# Editing a minibinder against a Leisingera peptidase G2 domain protein

The target was the peptidase G2 IMC autoproteolytic cleavage domain-containing protein from Leisingera.

Target sequence: MAGSTAGCATSVVLEGGKIRAAKAGEEPIGVISANPAVVGDGDMDGWKHRWLRDPYGTLLRDADGRPQQNPAYDASRAYVPRAQRPEWALVGLVGKLRLRQGQPAGARWIRMRQAGPQIAEWLVR

Starting binder sequence: DDIELKVDIKGDEKKIIIKKGDNKIIIIVKGDTAKIYTDKDKKFNFKINLNKDFIAIAFKLNP

Predicted starting complex, target first:
């Protein structure tokens, strides 16, 4: 493989409005997620916490009993299918994420457990 | 246009500011929780447990 590439479970930095694989000694902003289905123990929708919740995690509902949508939620901006957009990557900024062994980790990140031969789970914070 | 990201760390608190066009999201990370605020309301918008959920944003790859 010629040159550096950022792929699944790779830590990345933001450079010139775009991301690239983090180099040793750099502080990554987050980790590339393979797809939205690779969401820790939580919701499959990512930053797209689509529904408003109270501080205890209970869905807020309107008078008709329907969940209230977070006005900051934007399905077209926050979550882009990887299969359709090869020039885009979904980057986990905080939370429980998988990182390939040997990838630079952030100074505040906490390694939680081995998740496979070359992958560990990290709390990215 | 381009996504701008700023990170500010003060003690045990990490503040992540993400801007794209007219949209802004602020994430305050402390301990194992994150609180998310939007431009619409500077007050607490919602909170997540980082052991159960994660926040992800799409970025363009630099080839």
């Amino acid at each position: 493989m010629a040159g550096s590439t950022a792929g699944c479970a790779t830590s990345v930095v933001l450079e010139g409005g775009k991301i690239r694989a983090a180099k040793a000694g750099e502080e990554p902003i987050g980790v590339i997620s393979a797809n939205p289905a690779v969401v820790g123990d939580g919701d499959m929708d990512g930053w797209k916490h689509r529904w408003l919740r109270d501080p205890y995690g209970t869905l807020l509902r309107d008078a008709d009993g329907r969940p209230q949508q977070n006005p900051a939620y934007d399905a077209s901006r926050a979550y882009v299918p990887r299969a359709q957009r090869p020039e885009w990557a979904l980057v986990g900024l905080v939370g429980k994420l998988r990182l390939r062994q040997g990838q630079p980790a952030g100074a505040r990140w906490i390694r939680m457990r081995q998740a496979g031969p070359q992958i560990a789970e990290w709390l990215v914070r | 246009d381009d996504i701008e990201l700023k990170v500010d760390i003060k003690g045990d608190e990490k503040k992540i500011i993400i801007k794209k066009g007219d949209n802004k999201i602020i994430i305050i990370v402390k301990g194992d929780t994150a609180k998310i605020y939007t431009d619409k309301d500077k007050k607490f918008n919602f909170k997540i447990n980082l052991n159960k959920d994660f926040i992800a944003i799409a970025f363009k790859l630099n080839p």

All structures and outcomes here were computed by a prediction model rather than measured, and real binding may differ.

## The loop before the sixth strand, and neighbouring strands

The first variant carried Asn51Phe, in a binder loop where the asparagine only grazed target Lys96, Met112 and Leu123. Predicted affinity was higher, and this variant became the parent sequence, the basis for further edits. Phe51 rested against target Met112 and Leu123, probably covering a nonpolar patch that a small amide could not. Binder Asp53 also gained a backbone hydrogen bond to target Lys96.

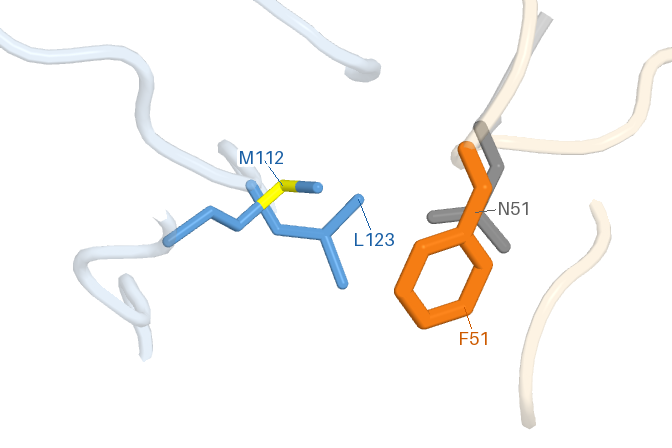
Asn51Phe is shown with the old binder laid onto the new pose, the old side chain gray, the new one orange, and target Met112 and Leu123 blue. Throughout, dashed lines are the polar contacts of just the one model drawn; some don't hold up in repeat predictions, and the text doesn't count them.

Phe51Val exchanged that ring, which lay on target Met112 and Leu123, for a short branched side chain. The variant ranked lower, and Phe51 stayed. Valine hardly reached either residue, suggesting that the position needed size as well as hydrophobicity.

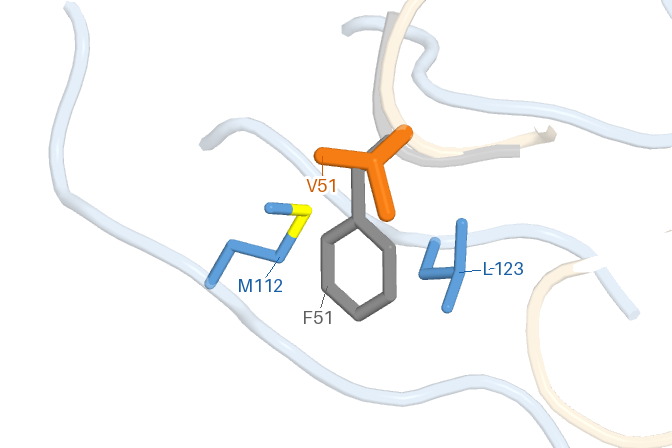
Phe51Val is shown beside target Met112 and Leu123.

The next variant combined Leu5Gln, Lys20Asn and Phe51Ala. On the target, the leucine had touched Ile29, the lysine Met44, and the phenylalanine Met112 and Leu123. The predicted effect was strongly negative, and the edits were discarded. None of the new side chains made firm contact, and the binder shifted. Loss of nonpolar contact was a likely cause, although no single edit could be blamed.

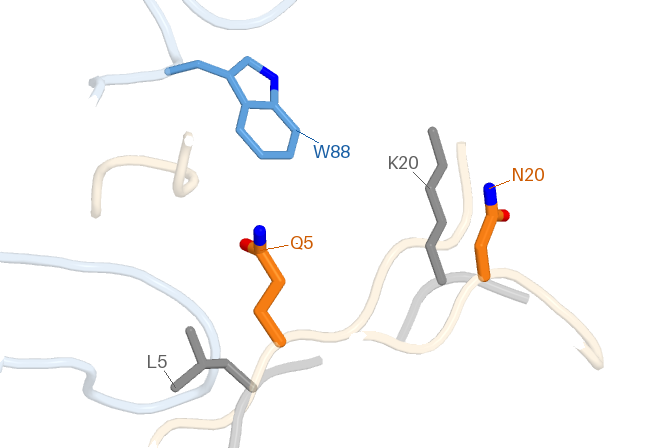
Lys20Asn and Leu5Gln are shown with target Trp88, the old binder laid onto the new pose.

Ala34Phe enlarged a residue of the binder's fourth strand that lightly brushed target Val94. It was predicted to be very harmful and was not kept. The binder could no longer be placed reliably, perhaps because there was no room for a ring.

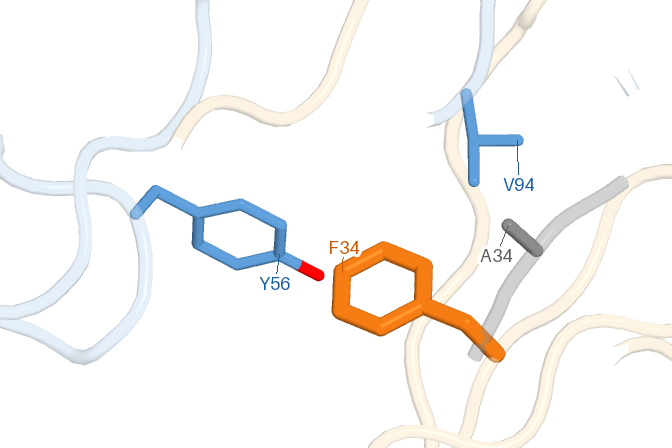
Ala34Phe is shown with target Tyr56 and Val94.

Leu50Pro altered a loop residue that lay against target Val94, Gly95 and Leu123 and shared a backbone hydrogen bond with target Lys96. Predicted affinity was far lower, so leucine remained. No dependable binding arrangement emerged. Proline lacks an amide hydrogen and restricts the backbone, either of which might have disrupted the loop's pairing with the target.

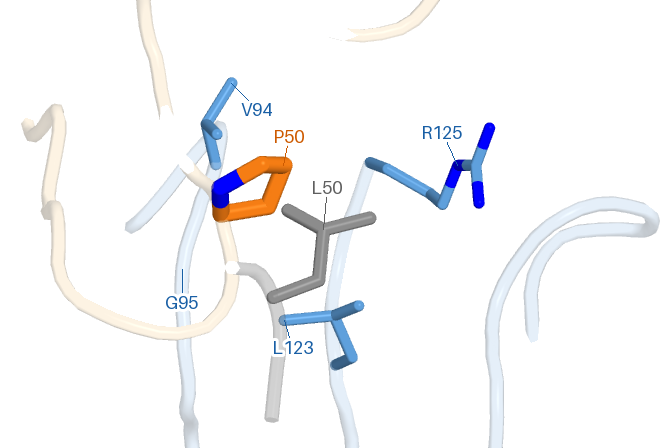
Leu50Pro is shown with target Val94, Gly95, Leu123 and Arg125.

## The C-terminal segment and the region near target Arg125

In the binder's tail, Leu61Trp replaced a residue that contacted target Ile19, Glu87 and Ala89. The edit was predicted to be harmless but brought no gain, and the parent sequence stood. Tryptophan kept those contacts and the backbone bond to target Glu87, and also reached target Val12, Arg20 and Ile32. Leucine apparently already supplied what this site needed.

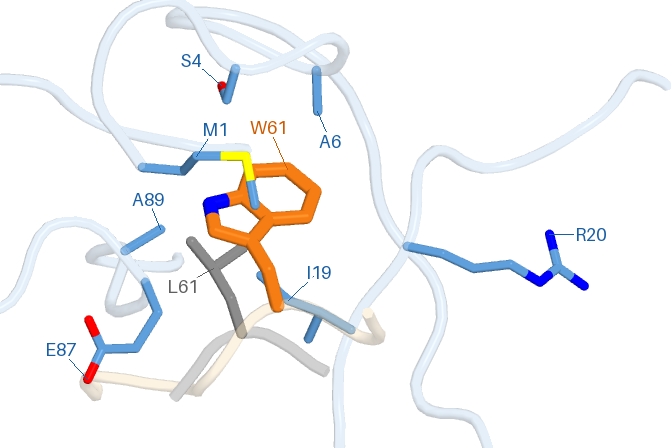
Leu61Trp is shown with target residues including Ile19, Arg20, Glu87 and Ala89.

Phe59Gln changed the sixth strand, where the ring sat among target Leu14, Ile19, Ile29, Val91 and Leu93. This variant ranked far lower and was dropped. Glutamine preserved the backbone bond to target Ala89 but touched only Ile19 of that cluster, and the binder moved. A polar amide was probably a poor filling for so hydrophobic a pocket.

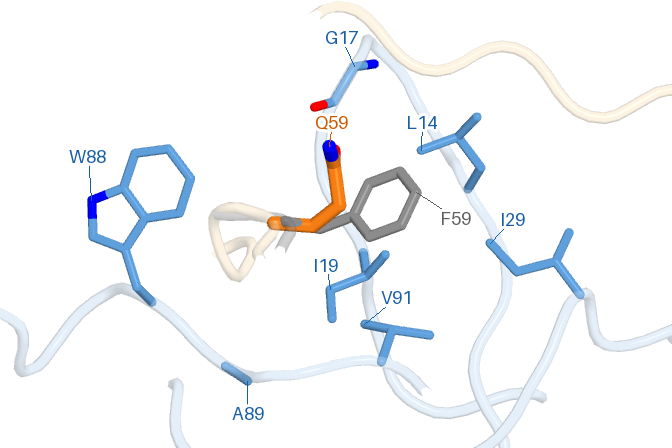
Phe59Gln is shown among target residues including Leu14, Ile19, Ile29 and Val91.

Gly31Trp, Ala56Ser and Asn62Val were made together. The glycine had skimmed target Arg125, the alanine had loosely bordered target residues including Val39 and Gly92, and the asparagine had touched target Lys18 while pairing with the backbone of target Ile19. The combination was expected to reduce affinity greatly and was set aside. With the binder's placement uncertain, contacts could not reveal which edit was responsible.

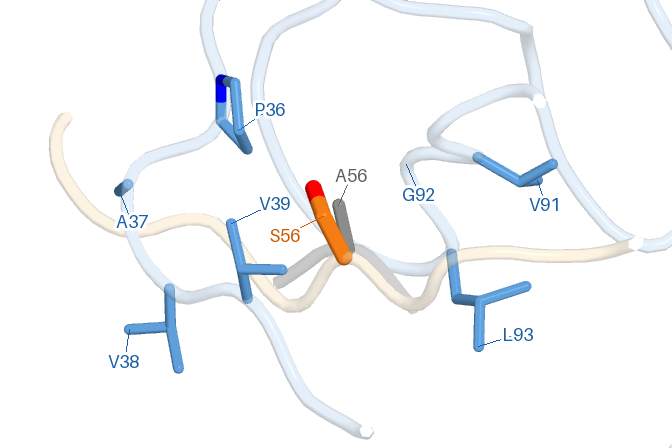
Ala56Ser is shown with target Pro36 to Val39 and Val91 to Leu93.

Another variant joined Leu5Ala, Phe59Ser and Asn62Leu, at positions that had touched target Ile29, the hydrophobic pocket and target Lys18, respectively. Its predicted effect was negative, leaving the parent sequence unchanged. The binder shifted, its Ala5 had no steady partner, and its Ser59 reached only Ile19 in the target pocket. Binder Leu62 spread onto target Glu15, Ile19 and Arg20, but any benefit there was presumably outweighed by the lost packing.

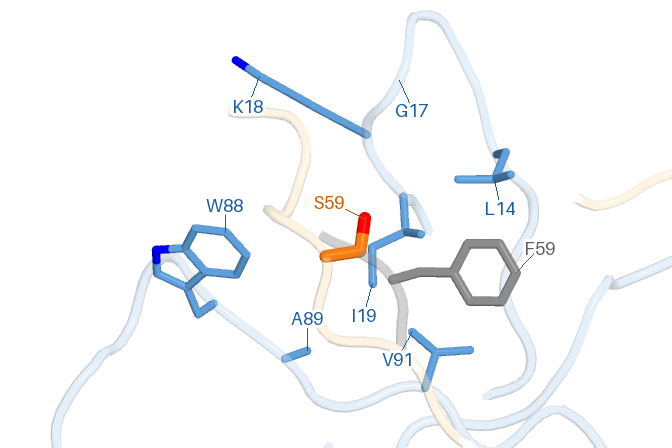
Phe59Ser is shown with target residues including Leu14, Ile19, Ala89 and Val91.

On the second strand, Lys14Arg replaced a lysine that lay against target Arg108 and Arg125, despite their shared positive charge. Predicted affinity was much lower, and lysine was retained. The new arginine touched target Arg125 and hydrogen-bonded to its backbone but left target Arg108, while binder Phe46 lost target Val39. These changes did not readily explain so large an effect.

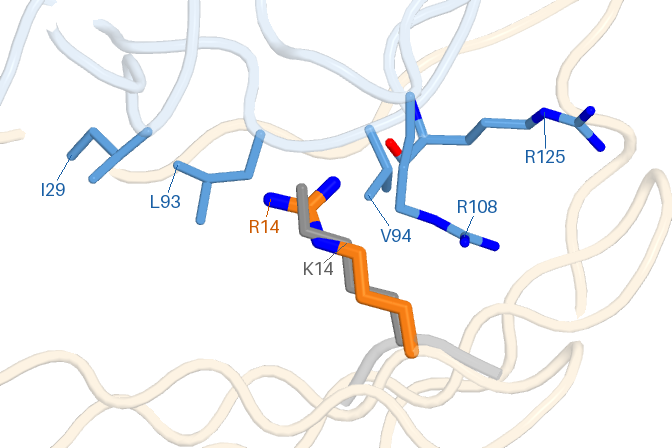
Lys14Arg is shown with target Ile29, Leu93, Val94, Arg108 and Arg125.

Leu61Ile moved the branch point of the side chain resting on target Ile19, Glu87 and Ala89. The variant ranked about level with the parent sequence and was not adopted. Isoleucine held the same partners and added target Trp88. As with tryptophan, the site seemed to accept nonpolar side chains of different shapes.

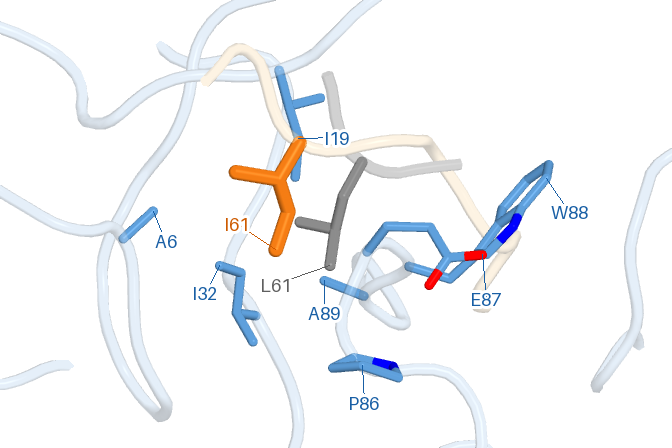
Leu61Ile is shown with target residues including Ile19, Glu87, Trp88 and Ala89.

## The sixth strand and its flanks

Lys20Glu, Leu50Ile and Phe54Ser came in one variant. The lysine had touched target Met44, the leucine target Val94, Gly95 and Leu123, and the phenylalanine target Ser33, Ala37, Gly95 and Leu97. Together they were expected to enhance affinity, and all three entered the parent sequence.

Binder Glu20 formed a salt bridge with target Arg82, and Ile50 kept the contact with target Leu123 and the backbone bond to target Lys96. Binder Ser54 gained backbone bonds to target Ala37 and Val38, possibly because a smaller side chain let the strands approach. Some contacts were lost, including that of binder Phe51 with target Met112. Charge pairing and backbone pairing may both have helped, but their contributions could not be separated.

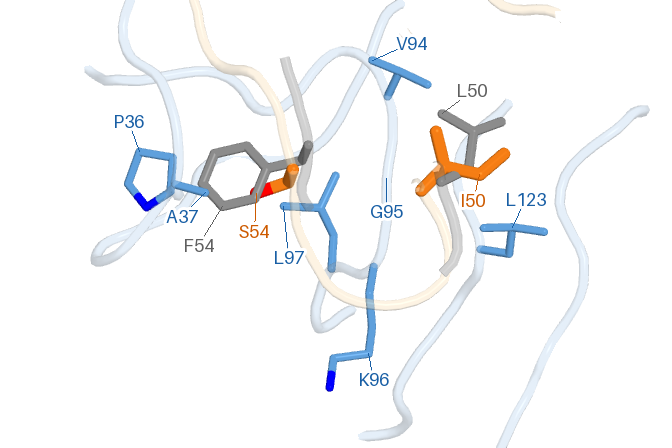
Phe54Ser and Leu50Ile are shown with target residues including Ala37, Gly95, Lys96, Leu97 and Leu123.

Ser54His, Ile55Val and Asn62Gln followed. The old residues had paired through their backbones with target Ala37 and Val38, Leu93 and Val94, and Ile19, respectively. Predicted affinity was essentially unchanged, and none was carried forward. All those backbone bonds survived, which may explain the tolerance. New hydrogen bonds from His54 to target Ser33 and Lys96, and from Gln62 to target Glu15 and Lys18, brought no net gain.

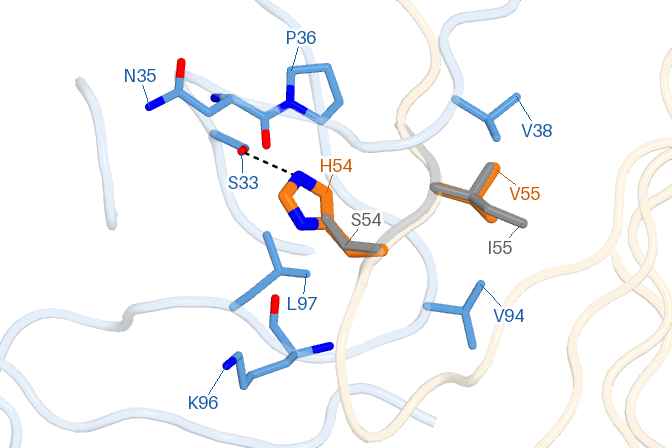
Ser54His and Ile55Val are shown with target residues including Ser33, Pro36, Val94 and Lys96.

Ser54His was then combined with Ile25Thr and Lys60Pro. The serine had lain against target Gly95 and Leu97, the isoleucine against target Gly40, and the lysine against target Lys18, Glu87 and Trp88. The predicted effect was neutral, so the parent sequence stood. Histidine again bonded to target Ser33, whereas threonine found no stable contact. Proline kept the backbone bond to target Ile19, presumably because that bond used the binder's carbonyl oxygen.

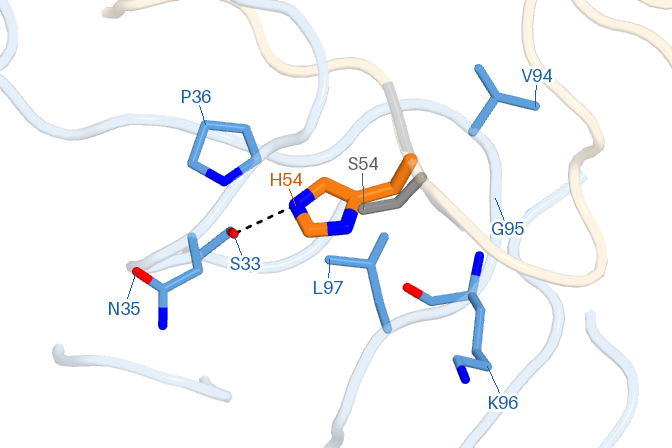
Ser54His is shown with target residues including Ser33, Pro36, Gly95 and Leu97.

Lys60Pro also appeared with Thr38Phe and Ala58Thr. The lysine had the partners just described, the threonine had no steady one, and the alanine touched target Arg82. This set was predicted to be harmless, without an advantage, and was not retained. Binder Thr58 touched target Arg82, Ala83 and Leu90 and made a backbone bond to target Gly40, which binder Phe38 only grazed. Pro60 again preserved its backbone bond, so the strand's essential pairing was probably undisturbed.

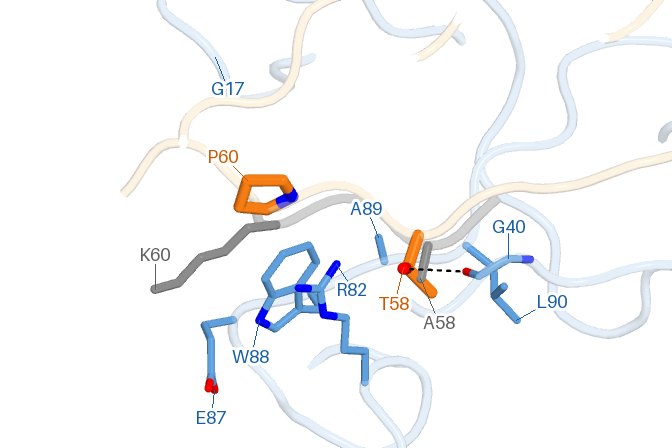
Ala58Thr and Lys60Pro are shown with target residues including Gly40, Arg82, Trp88 and Leu90.

## The binder's loops and the target's hydrophobic pocket

Ile50Tyr put an aromatic ring where isoleucine touched target Leu123 and paired with the backbone of target Lys96. It ranked far lower, and isoleucine stayed. Tyrosine kept both interactions and added target Val94 and Gly95, while binder Ala34 lost its contact with Val94. Leucine had made the same contacts as tyrosine, so the cause was unclear, though the bulkier ring may have crowded the site.

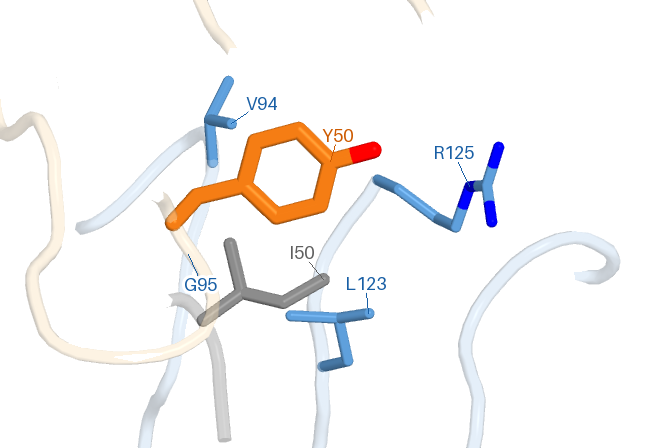
Ile50Tyr is shown with target Val94, Gly95, Leu123 and Arg125.

Near the binder's N-terminus, Ile3Lys replaced a side chain that leaned on target Trp88. Predicted affinity hardly moved, and the edit was left behind. Lysine made a backbone bond to target Gly17 and a salt bridge with target Asp41, but also approached the positive target Arg82. The gains and losses may have cancelled.

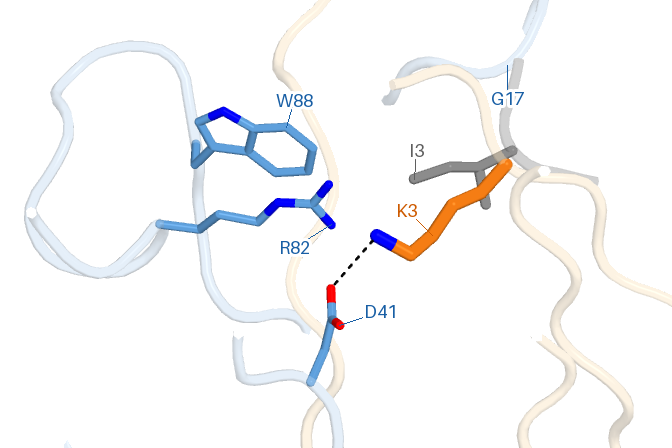
Ile3Lys is shown with target Gly17, Asp41, Arg82 and Trp88.

Lys52Asp reversed the charge of a loop residue in only glancing contact with target Lys96. No real change in affinity was expected, and the parent sequence kept its lysine. Aspartate was equally detached, suggesting that charge here mattered little.

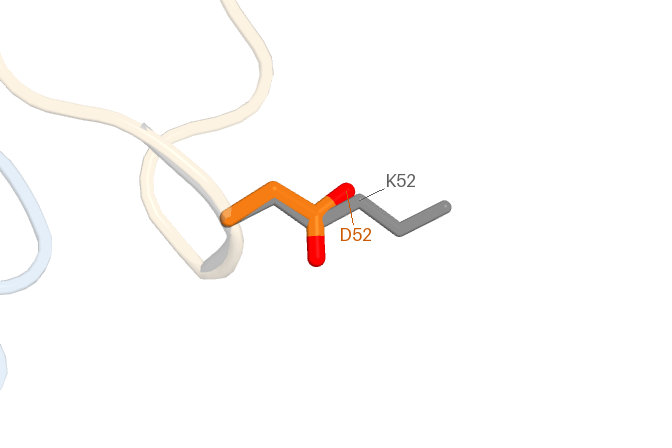
Lys52Asp is shown with the old binder laid onto the new pose and no target residue near enough to draw.

Phe59Asn placed a short amide where the ring contacted target Leu14, Ile19, Ile29, Val91 and Leu93. It was predicted to be very harmful and was rejected. Asparagine bonded to the backbone of target Gly17 but kept only Ile19 among the pocket residues, and the binder shifted. As with glutamine and serine, the backbone bond to target Ala89 survived, pointing to lost hydrophobic packing as the likely cause.

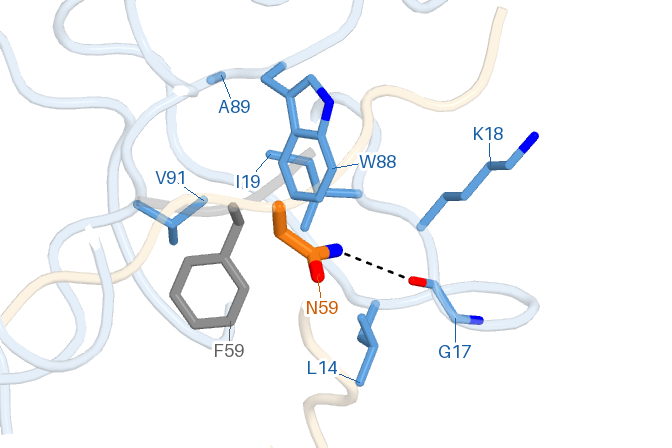
Phe59Asn is shown with target residues including Leu14, Gly17, Ile19 and Val91.

## The whole interface

The best design carried Lys20Glu, Leu50Ile, Asn51Phe and Phe54Ser. It ranked far higher than the starting binder, and its interface was predicted with confidence.

Final binder sequence: DDIELKVDIKGDEKKIIIKEGDNKIIIIVKGDTAKIYTDKDKKFNFKINIFKDSIAIAFKLNP

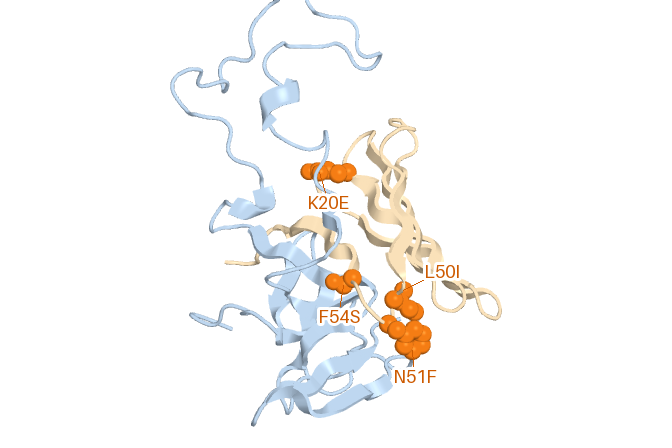
The final complex is shown with the target pale blue, the binder pale orange, and side chains that differ from the start as orange spheres.

The predictions favored a binder whose residues 50 to 62 paired extensively with the target's backbone, anchored by nonpolar side chains. They preferred phenylalanine at 59 for the pocket around target Ile19 and Val91, a large hydrophobic residue at 51 beside target Leu123, and leucine or isoleucine at 50. Glutamate at 20, facing target Arg82, and serine at 54 were favored as a set with Ile50. Binder position 61 accepted several hydrophobic shapes, and positions 3, 52 and 60 tolerated the changes tried.

The predictions argued against polar residues at binder position 59, small ones at 51, proline or tyrosine at 50, phenylalanine at 34 and arginine at 14. They favored preserving the backbone pairing and well-fitted hydrophobic anchors over simply adding contacts.